# Substitutions in a minibinder against a VCBS repeat-containing protein

The target is a VCBS repeat-containing protein from Chitinophagia, possibly a single domain of it.

Target sequence: MKNCFVFGLLILVNSLVAQGYKRYDSTLKIGKAGFKIFCLNKTPDRNTLTIRPIGFKSEAREASLEIKARVLSAEIDDLNNDGFPEVIIFIEEPKGNKSLFCISSKENERMEPIFFPDIKDDMRLSKGYRGADEFRLLEGVLFRKFPVFESDTAIKAPTNKVRQILYRVIAGEQGSWKFKSFKDFDMNAEVK

Starting binder sequence: FNIERLKSKVDDEDYEELKSLFDKFGLTDDDSDEQAIASLRKMKKDNEDVDFLLIFLIVLLRA

Structure prediction before any mutation:
């Protein structure tokens, strides 16, 4: 009885350690074109993210950037409807805050970032926002949800509301691309 | 699908909007969730209302 309990606790500890952050190494394609995404994920706040274009019209160069986060996952889709892929790279900052980078193939010729707005720059959407985001890419739409808190910062408990926000990619200036929200609503927290 | 279950999940304004959108695209209680999703996928994807209903069905009703 005691040995099974101690062994069970050791298994839980080992499982938590074994489920720690792993290097991210994935190749994502639509047809012949896509991206190879690599990140060692060694630290929570300082990693090199490497993005290599695959099957572009010319020999396109690998890009590397320092990020203050770990790569969690990536999704590929034709988000700007130019017939070539985009990739969203989901990241997790220290303390569990989530965000993303998005890269366009720019008609399969070069890599170019797609702008994702900071929610805090939108006073309406960020009302009650204190992080804890969940993101999904579904049917060409970027889905975001987070628990809503009271506007009075002295109140620490969340409300029973969860805000949902839908984004799509639209044309920006000078041939650029950006995410823009097109629908938002609050739902009561799920009972599971 | 049963749209009436939404009354407890969203405020009255959002409920009426959702009901109006389902009516606009001809989606009725006779449709299963799968039939409604299939119908929305066939519609023009450059339509924000179609995208909204599609995501709602996939994520918010089936969860």
């Amino acid at each position: 009885m005691k040995n099974c309990f101690v062994f069970g606790l050791l298994i839980l500890v080992n499982s938590l350690v074994a489920q720690g952050y792993k290097r991210y190494d994935s190749t994502l394609k639509i047809g012949k074109a896509g991206f190879k995404i690599f990140c060692l994920n060694k630290t929570p706040d300082r990693n090199t993210l490497t993005i290599r274009p695959i099957g572009f019209k010319s020999e396109a160069r690998e890009a590397s950037l320092e990020i203050k986060a770990r790569v969690l996952s990536a999704e590929i889709d034709d988000l700007n409807n130019d017939g070539f892929p985009e990739v969203i790279i989901f990241i997790e900052e220290p303390k569990g805050n989530k965000s993303l980078f998005c890269i366009s193939s720019k008609e399969n010729e070069r890599m170019e970032p797609i702008f994702f707005p900071d929610i805090k720059d939108d006073m309406r959407l960020s009302k009650g926002y204190r992080g804890a985001d969940e993101f999904r890419l579904l049917e060409g739409v970027l889905f975001r949800k987070f628990p809503v808190f009271e506007s009075d910062t002295a109140i620490k408990a969340p409300t029973n509301k969860v805000r949902q926000i839908l984004y799509r990619v639209i044309a920006g200036e000078q041939g650029s691309w950006k995410f823009k929200s097109f629908k938002d609503f609050d739902m009561n927290a799920e009972v599971k | 699908f049963n749209i009436e279950r939404l009354k407890s999940k969203v405020d009255d304004e959002d409920y009426e909007e959702l009901k109006s959108l389902f009516d606009k695209f001809g989606l009725t209680d006779d449709d299963s969730d799968e039939q409604a999703i299939a119908s929305l996928r066939k519609m023009k994807k450059d339509n924000e209302d179609v995208d909204f209903l599609l995501i709602f069905l996939i994520v918010l009703l089936r969860a």

The structures and all effects on binding described here are computational estimates, and none has been measured.

## Helix 1 and the target's M187 and N188

The first variant carries K9L in helix 1 of the binder, where K9 lies against the target's M187 and forms a backbone-to-backbone hydrogen bond with N188. The substitution is predicted to be neutral, and the starting design remains the current lead. L9 keeps both interactions, probably because neither needs the lysine's charge.

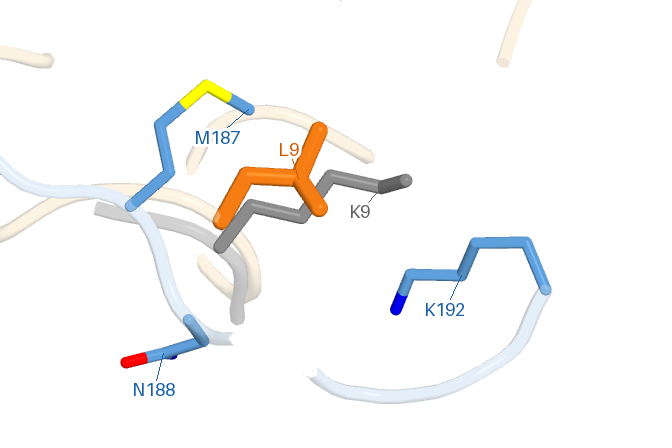
K9L beside the target's M187, N188 and K192, with the old side chain in gray, the new one in orange and target residues in blue. Here and below, any dashes link polar atoms that lie close in one sampled model; the text goes by what most predictions agree on, which may be fewer bonds.

## The regions around the target's R168, E139 and R136

D46N removes the charge from a binder loop residue that forms a salt bridge with the target's R168. Predicted binding is essentially unchanged, so the substitution is not kept. N46 hydrogen-bonds to the target's N81, and its backbone to R168. Either these bonds compensate or the salt bridge contributes little.

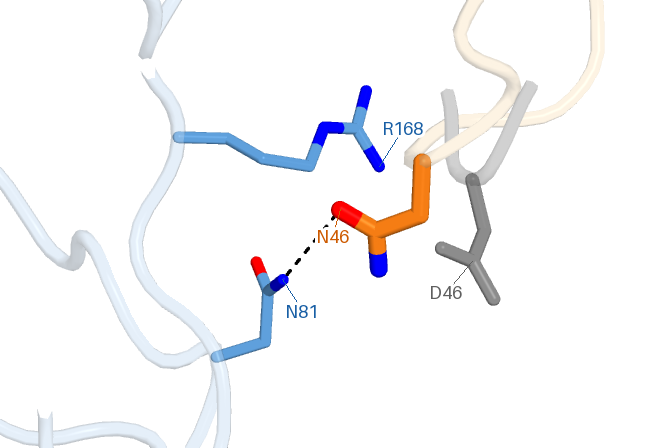
D46N with the target's N81 and R168.

The next variant combines R41Y, E48K and I55V. Binder R41 in helix 3 pairs with the target's E139. In helix 4, E48 rests on the target's R168 and F182, and I55 on L138, E139, V141 and L166. This variant is a much poorer predicted binder and is set aside. Y41 trades the salt bridge for a hydrogen bond and packing, K48 brings a positive charge up to R168, and the smaller V55 no longer reaches E139. Binder F56 also loses contact with M187. Charge repulsion and looser packing are both plausible causes, but they cannot be separated.

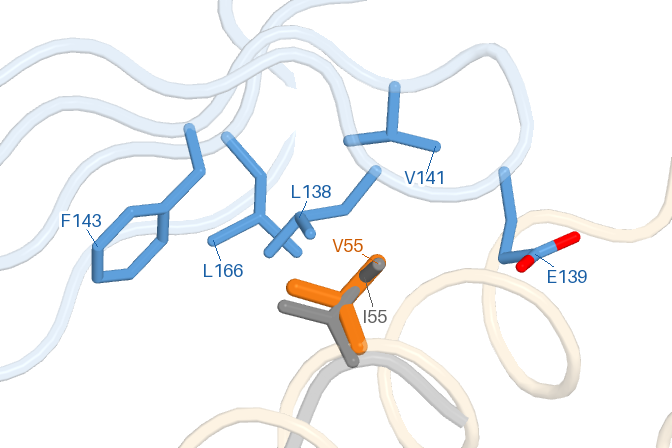
I55V among the target's L138, E139, V141, F143 and L166.

N2K, D46G and E48D are tested together. Binder N2 has no stable contact with the target, D46 pairs with R168, and E48 lies against R168 and F182. The predicted effect is positive, and the variant becomes the current lead. K2 makes no lasting contact and G46 only grazes R168, while D48 takes over the salt bridge and still touches F182. The shorter acid may present its charge to the arginine more effectively, although no substitution is isolated here.

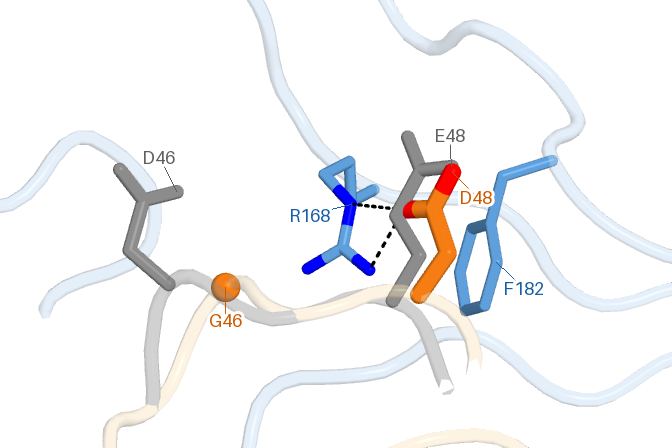
E48D and D46G with the target's R168 and F182.

R62E reverses a charge near the end of binder helix 4, where R62 sits close to the target's R136, which is also positive. The variant is predicted to bind better and takes over as the current lead. E62 forms a salt bridge with R136. As the only change, it accounts for the gain, most likely by turning a repulsion into an attraction.

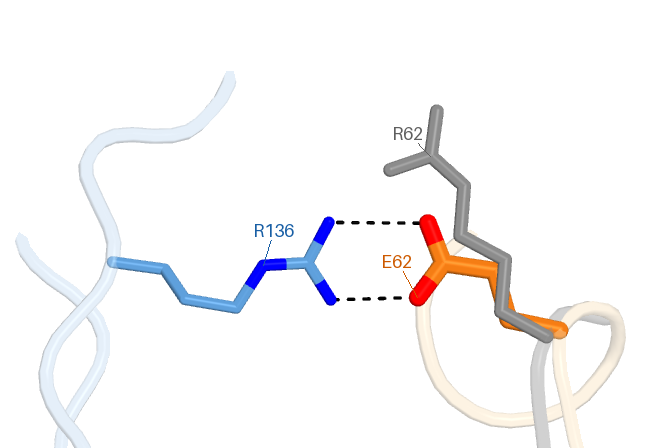
R62E next to the target's R136.

## The middle of helix 4 and the target's hydrophobic strands

One variant introduces I55H, E62A and A63I. Binder I55 covers the target's L138, E139, V141 and L166, E62 pairs with R136, and the terminal A63 has no stable contact. The combination is predicted to be strongly deleterious and is dropped. H55 stays on the hydrophobic residues and hydrogen-bonds to the L138 backbone, A62 gives up the salt bridge, and I63 just brushes E190. Binder residues 54, 55 and 58 all lose their packing with E139. A polar ring may fit this greasy patch poorly, and the missing salt bridge probably adds to the cost.

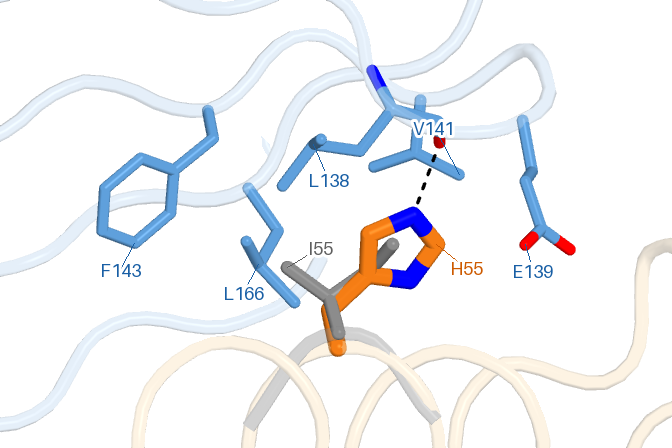
I55H among the target's L138, E139, V141, F143 and L166.

D11Y, D48M and I55M replace a binder loop aspartate with no lasting contact, the acid that touches the target's R168 and F182, and the isoleucine on the L138 patch. By the score, this variant is far inferior to the current lead, which stands. Y11 packs against and hydrogen-bonds to the target's K161. M48 still touches R168 and F182 but cannot form a salt bridge. M55 keeps L138, V141 and L166, yet it leaves E139, as do binder L54 and I58. Isoleucine's particular shape may help seat the helix against E139, though every replacement of I55 comes with other changes.

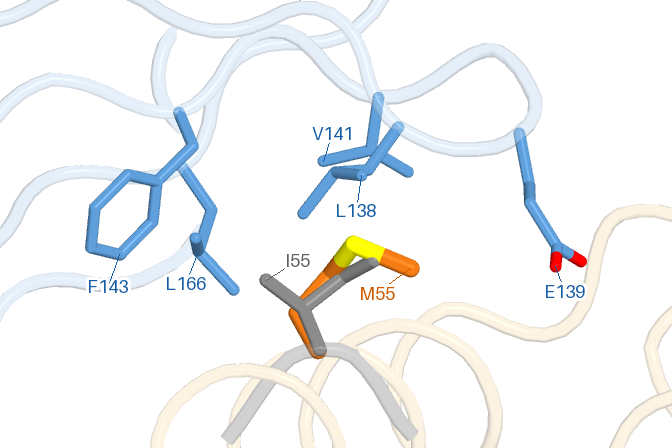
I55M among the target's L138, E139, V141, F143 and L166.

D11E, F52W and I58F each enlarge a binder side chain. D11 has no stable partner, F52 lies on the target's L166, K183 and F185, and I58 touches E139. The predicted effect is strongly negative, and none is carried forward. W52 and F58 touch the same residues as their predecessors, and E11 adds a salt bridge with K161. The contacts do not explain the loss, although the larger rings might crowd the interface.

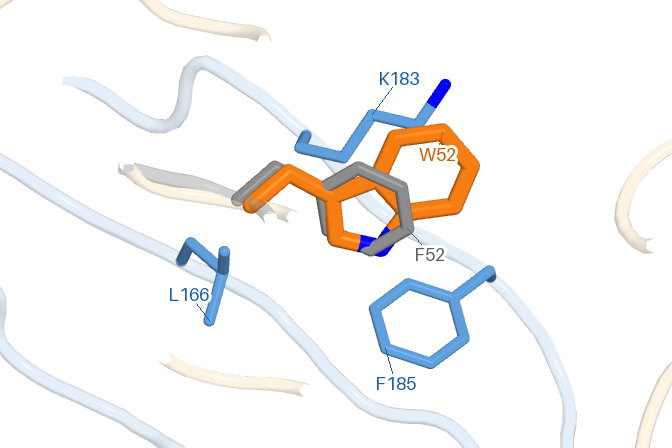
F52W against the target's L166, K183 and F185.

D11E appears again, now with D51T and F52A. Binder D51 packs against the target's V141 and F182 and pairs with R168, while F52 spans L166, K183 and F185. The variant is predicted to bind worse and is not kept. T51 only skims the aspartate's former partners, A52 retains just K183, and binder K9 leaves M187. Contacts appear elsewhere, with binder D14 and L18 on F185 and salt bridges from E11 to K161 and K44 to E139. These may partly offset the packing lost with the phenyl ring.

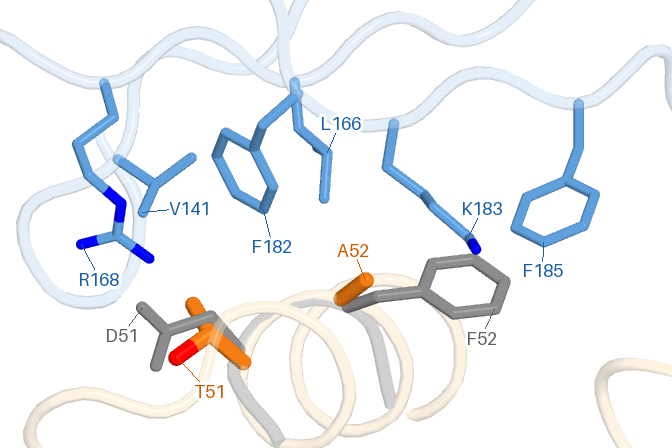
F52A and D51T with the target's V141, L166, R168, F182, K183 and F185.

## The binder's C-terminus and the target's M187 to E190

K9L is combined with F22Y and A63R. Binder K9 touches the target's M187 and the N188 backbone, whereas F22 in helix 2 and the terminal A63 have no stable target contact. The set is predicted to be beneficial, and all three substitutions enter the current lead. R63 lies along M187 and E190 and hydrogen-bonds to the N188 backbone. L9 keeps its backbone bond but leaves M187, Y22 makes no lasting contact, and binder I55 gains F143. K9L alone is neutral in the starting design, so the long arginine's added contacts are the likeliest explanation, although A63R is not tested by itself.

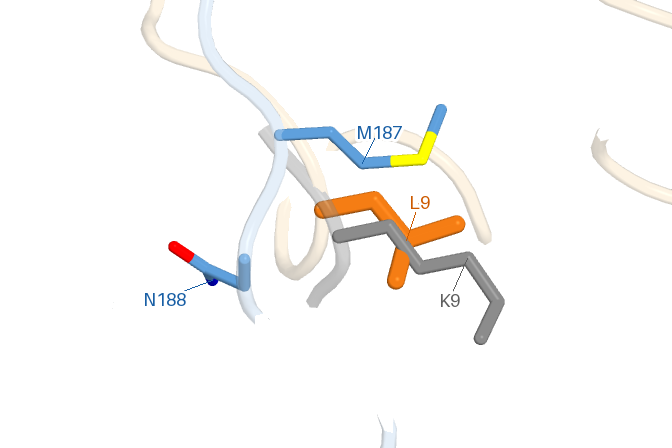
K9L with the target's M187 and N188.

## The surface formed by the target's L166, K183 and F185

F52E, made alone, puts an acid in place of the binder ring that lies on the target's L166, K183 and F185. The result is a much poorer predicted binder, and the current lead keeps F52. E52 still touches K183 and F185, but it loses L166 and forms no salt bridge with the lysine. The site seems to need nonpolar surface, and pressing a carboxylate against it probably carries a desolvation cost.

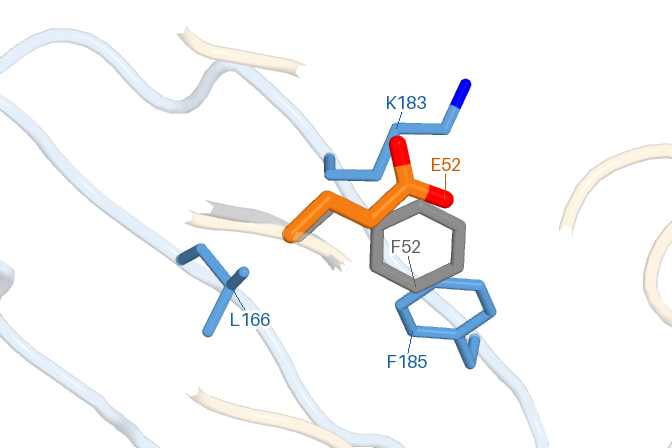
F52E against the target's L166, K183 and F185.

F52L, E62Y and R63H alter that same ring, the binder acid paired with the target's R136, and the arginine lying on M187, N188 and E190. This variant is predicted to bind far worse and is discarded. L52 falls short of L166, Y62 has no stable partner, and H63 only brushes K145. Binder K44 gains packing and a hydrogen bond to the backbone at E139, evidently without making up the difference. With three sites weakened at once, the leucine's share of the loss is unknown.

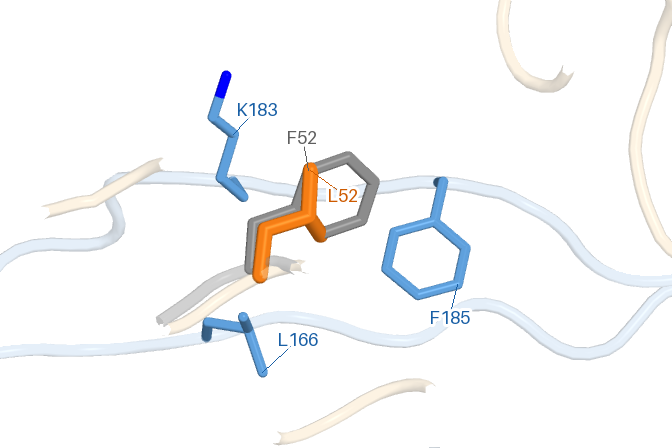
F52L against the target's L166, K183 and F185.

## Binder position 51 and the target's R168 and F182

D29F, D33P and D51S replace three binder aspartates. D29 in a loop and D33 in helix 3 have no stable target contact, while D51 touches V141 and F182 and pairs with R168. The variant is about level with the current lead by the score and is not adopted. F29 and P33 also make no lasting contact. S51 loses V141 but keeps F182 and hydrogen-bonds to R168, which may be enough to stand in for the salt bridge.

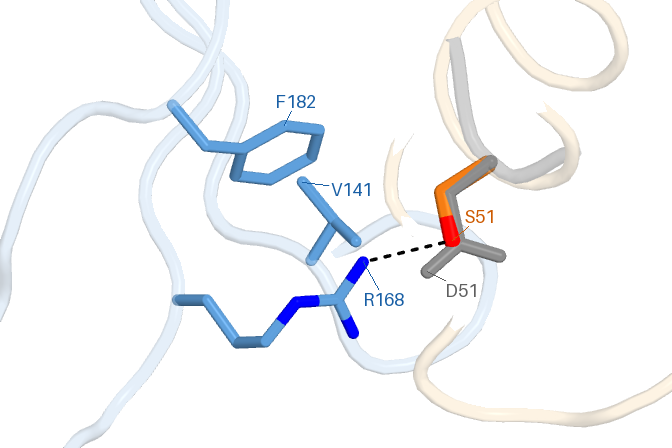
D51S with the target's V141, R168 and F182.

D51S is then made alone, again removing a carboxylate paired with the target's R168. The predicted effect is negligible, so D51 stays. The serine shows the same hydrogen bond to R168 and packing on F182. A charge appears unnecessary here, perhaps because binder D48 already supplies one to the arginine.

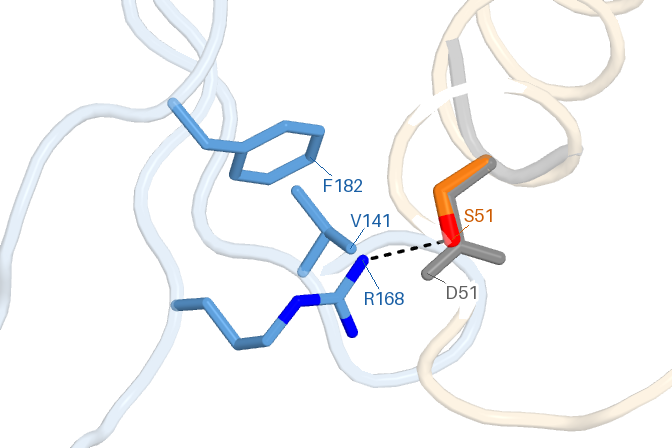
D51S as a single substitution, beside the target's V141, R168 and F182.

Another variant joins D51S with D33A and K45I. Beyond the contacts of D51 just described, binder D33 has no steady partner, and the loop residue K45 only grazes the target's D77, E139 and G140. The combination is predicted to be neutral, leaving the current lead in place. S51 behaves as before, A33 makes no stable contact, and I45 lightly touches N81. Positions 33 and 45 probably contribute little to the interface.

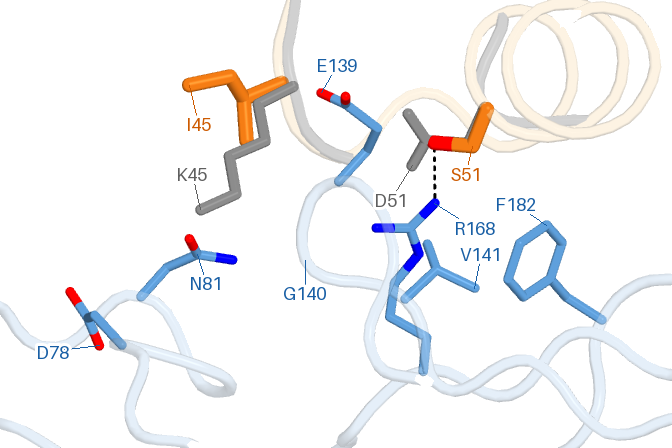
D51S and K45I with the target's N81, E139, G140, V141, R168 and F182.

## Helix 1 and the target's N188

S8A removes the hydroxyl from a binder residue whose backbone hydrogen-bonds to the target's N188. The variant is predicted to bind about as well as the current lead and does not replace it. A8 keeps the bond, as expected for a main-chain interaction. A salt bridge also appears between binder D14 and the target's K183, without evident benefit.

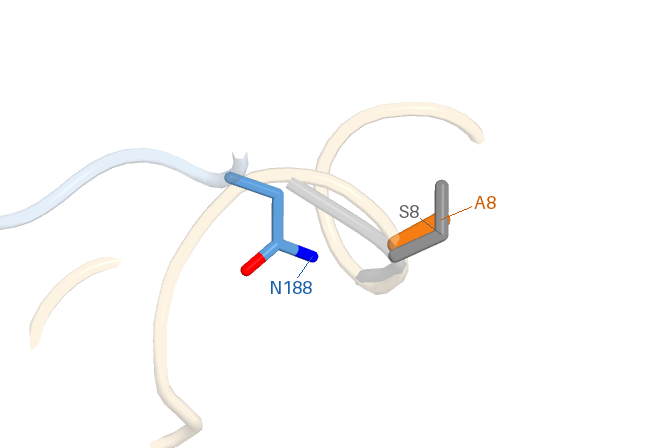
S8A next to the target's N188.

## The resulting design

The best design overall carries N2K, K9L, F22Y, D46G, E48D, R62E and A63R. It is predicted to bind far better than the starting design, and its interface is modelled with confidence.

Final binder sequence: FKIERLKSLVDDEDYEELKSLYDKFGLTDDDSDEQAIASLRKMKKGNDDVDFLLIFLIVLLER

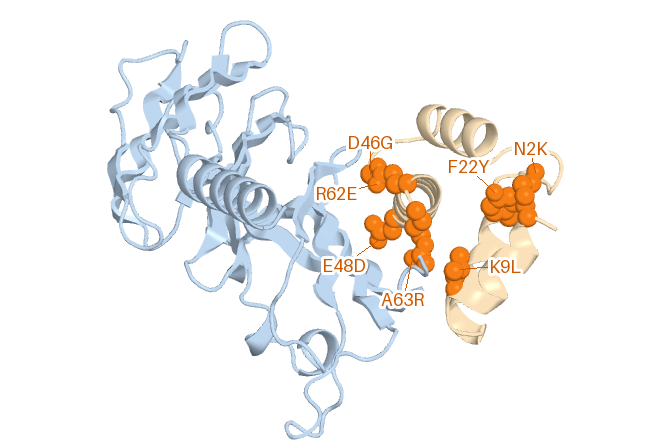
The whole final complex, with the target in pale blue, the binder in pale orange and the side chains that differ from the start as orange spheres.

## What the predictions favor

The predictions favor a hydrophobic face of binder helix 4 laid across the target's strands. F52 covers the target's L166, K183 and F185, and I55 covers L138, V141, F143 and L166. Both are best kept, since every variant that alters either is a poorer predicted binder, though only F52E isolates the effect. Binder F56 and V59 extend this face, while L54 and I58 rest on the target's E139.

Around the core, the predictions favor complementary charges: glutamate at binder position 62 for the target's R136 and, less certainly, aspartate at 48 for R168. Binder R41 pairs with E139 and E17 with K183, although neither is tested alone. Arginine at 63 appears useful for reaching M187, N188 and E190. Position 51 accepts aspartate or serine, 46 needs no charge, and 8 and 9 tolerate the replacements tried, probably because they bond through the backbone.

The clearest things to avoid are an acid at 52 and a positive charge at 62. Variants that place lysine or methionine at 48, or larger rings at 52 and 58, are also predicted to fare badly, though other substitutions accompany those changes.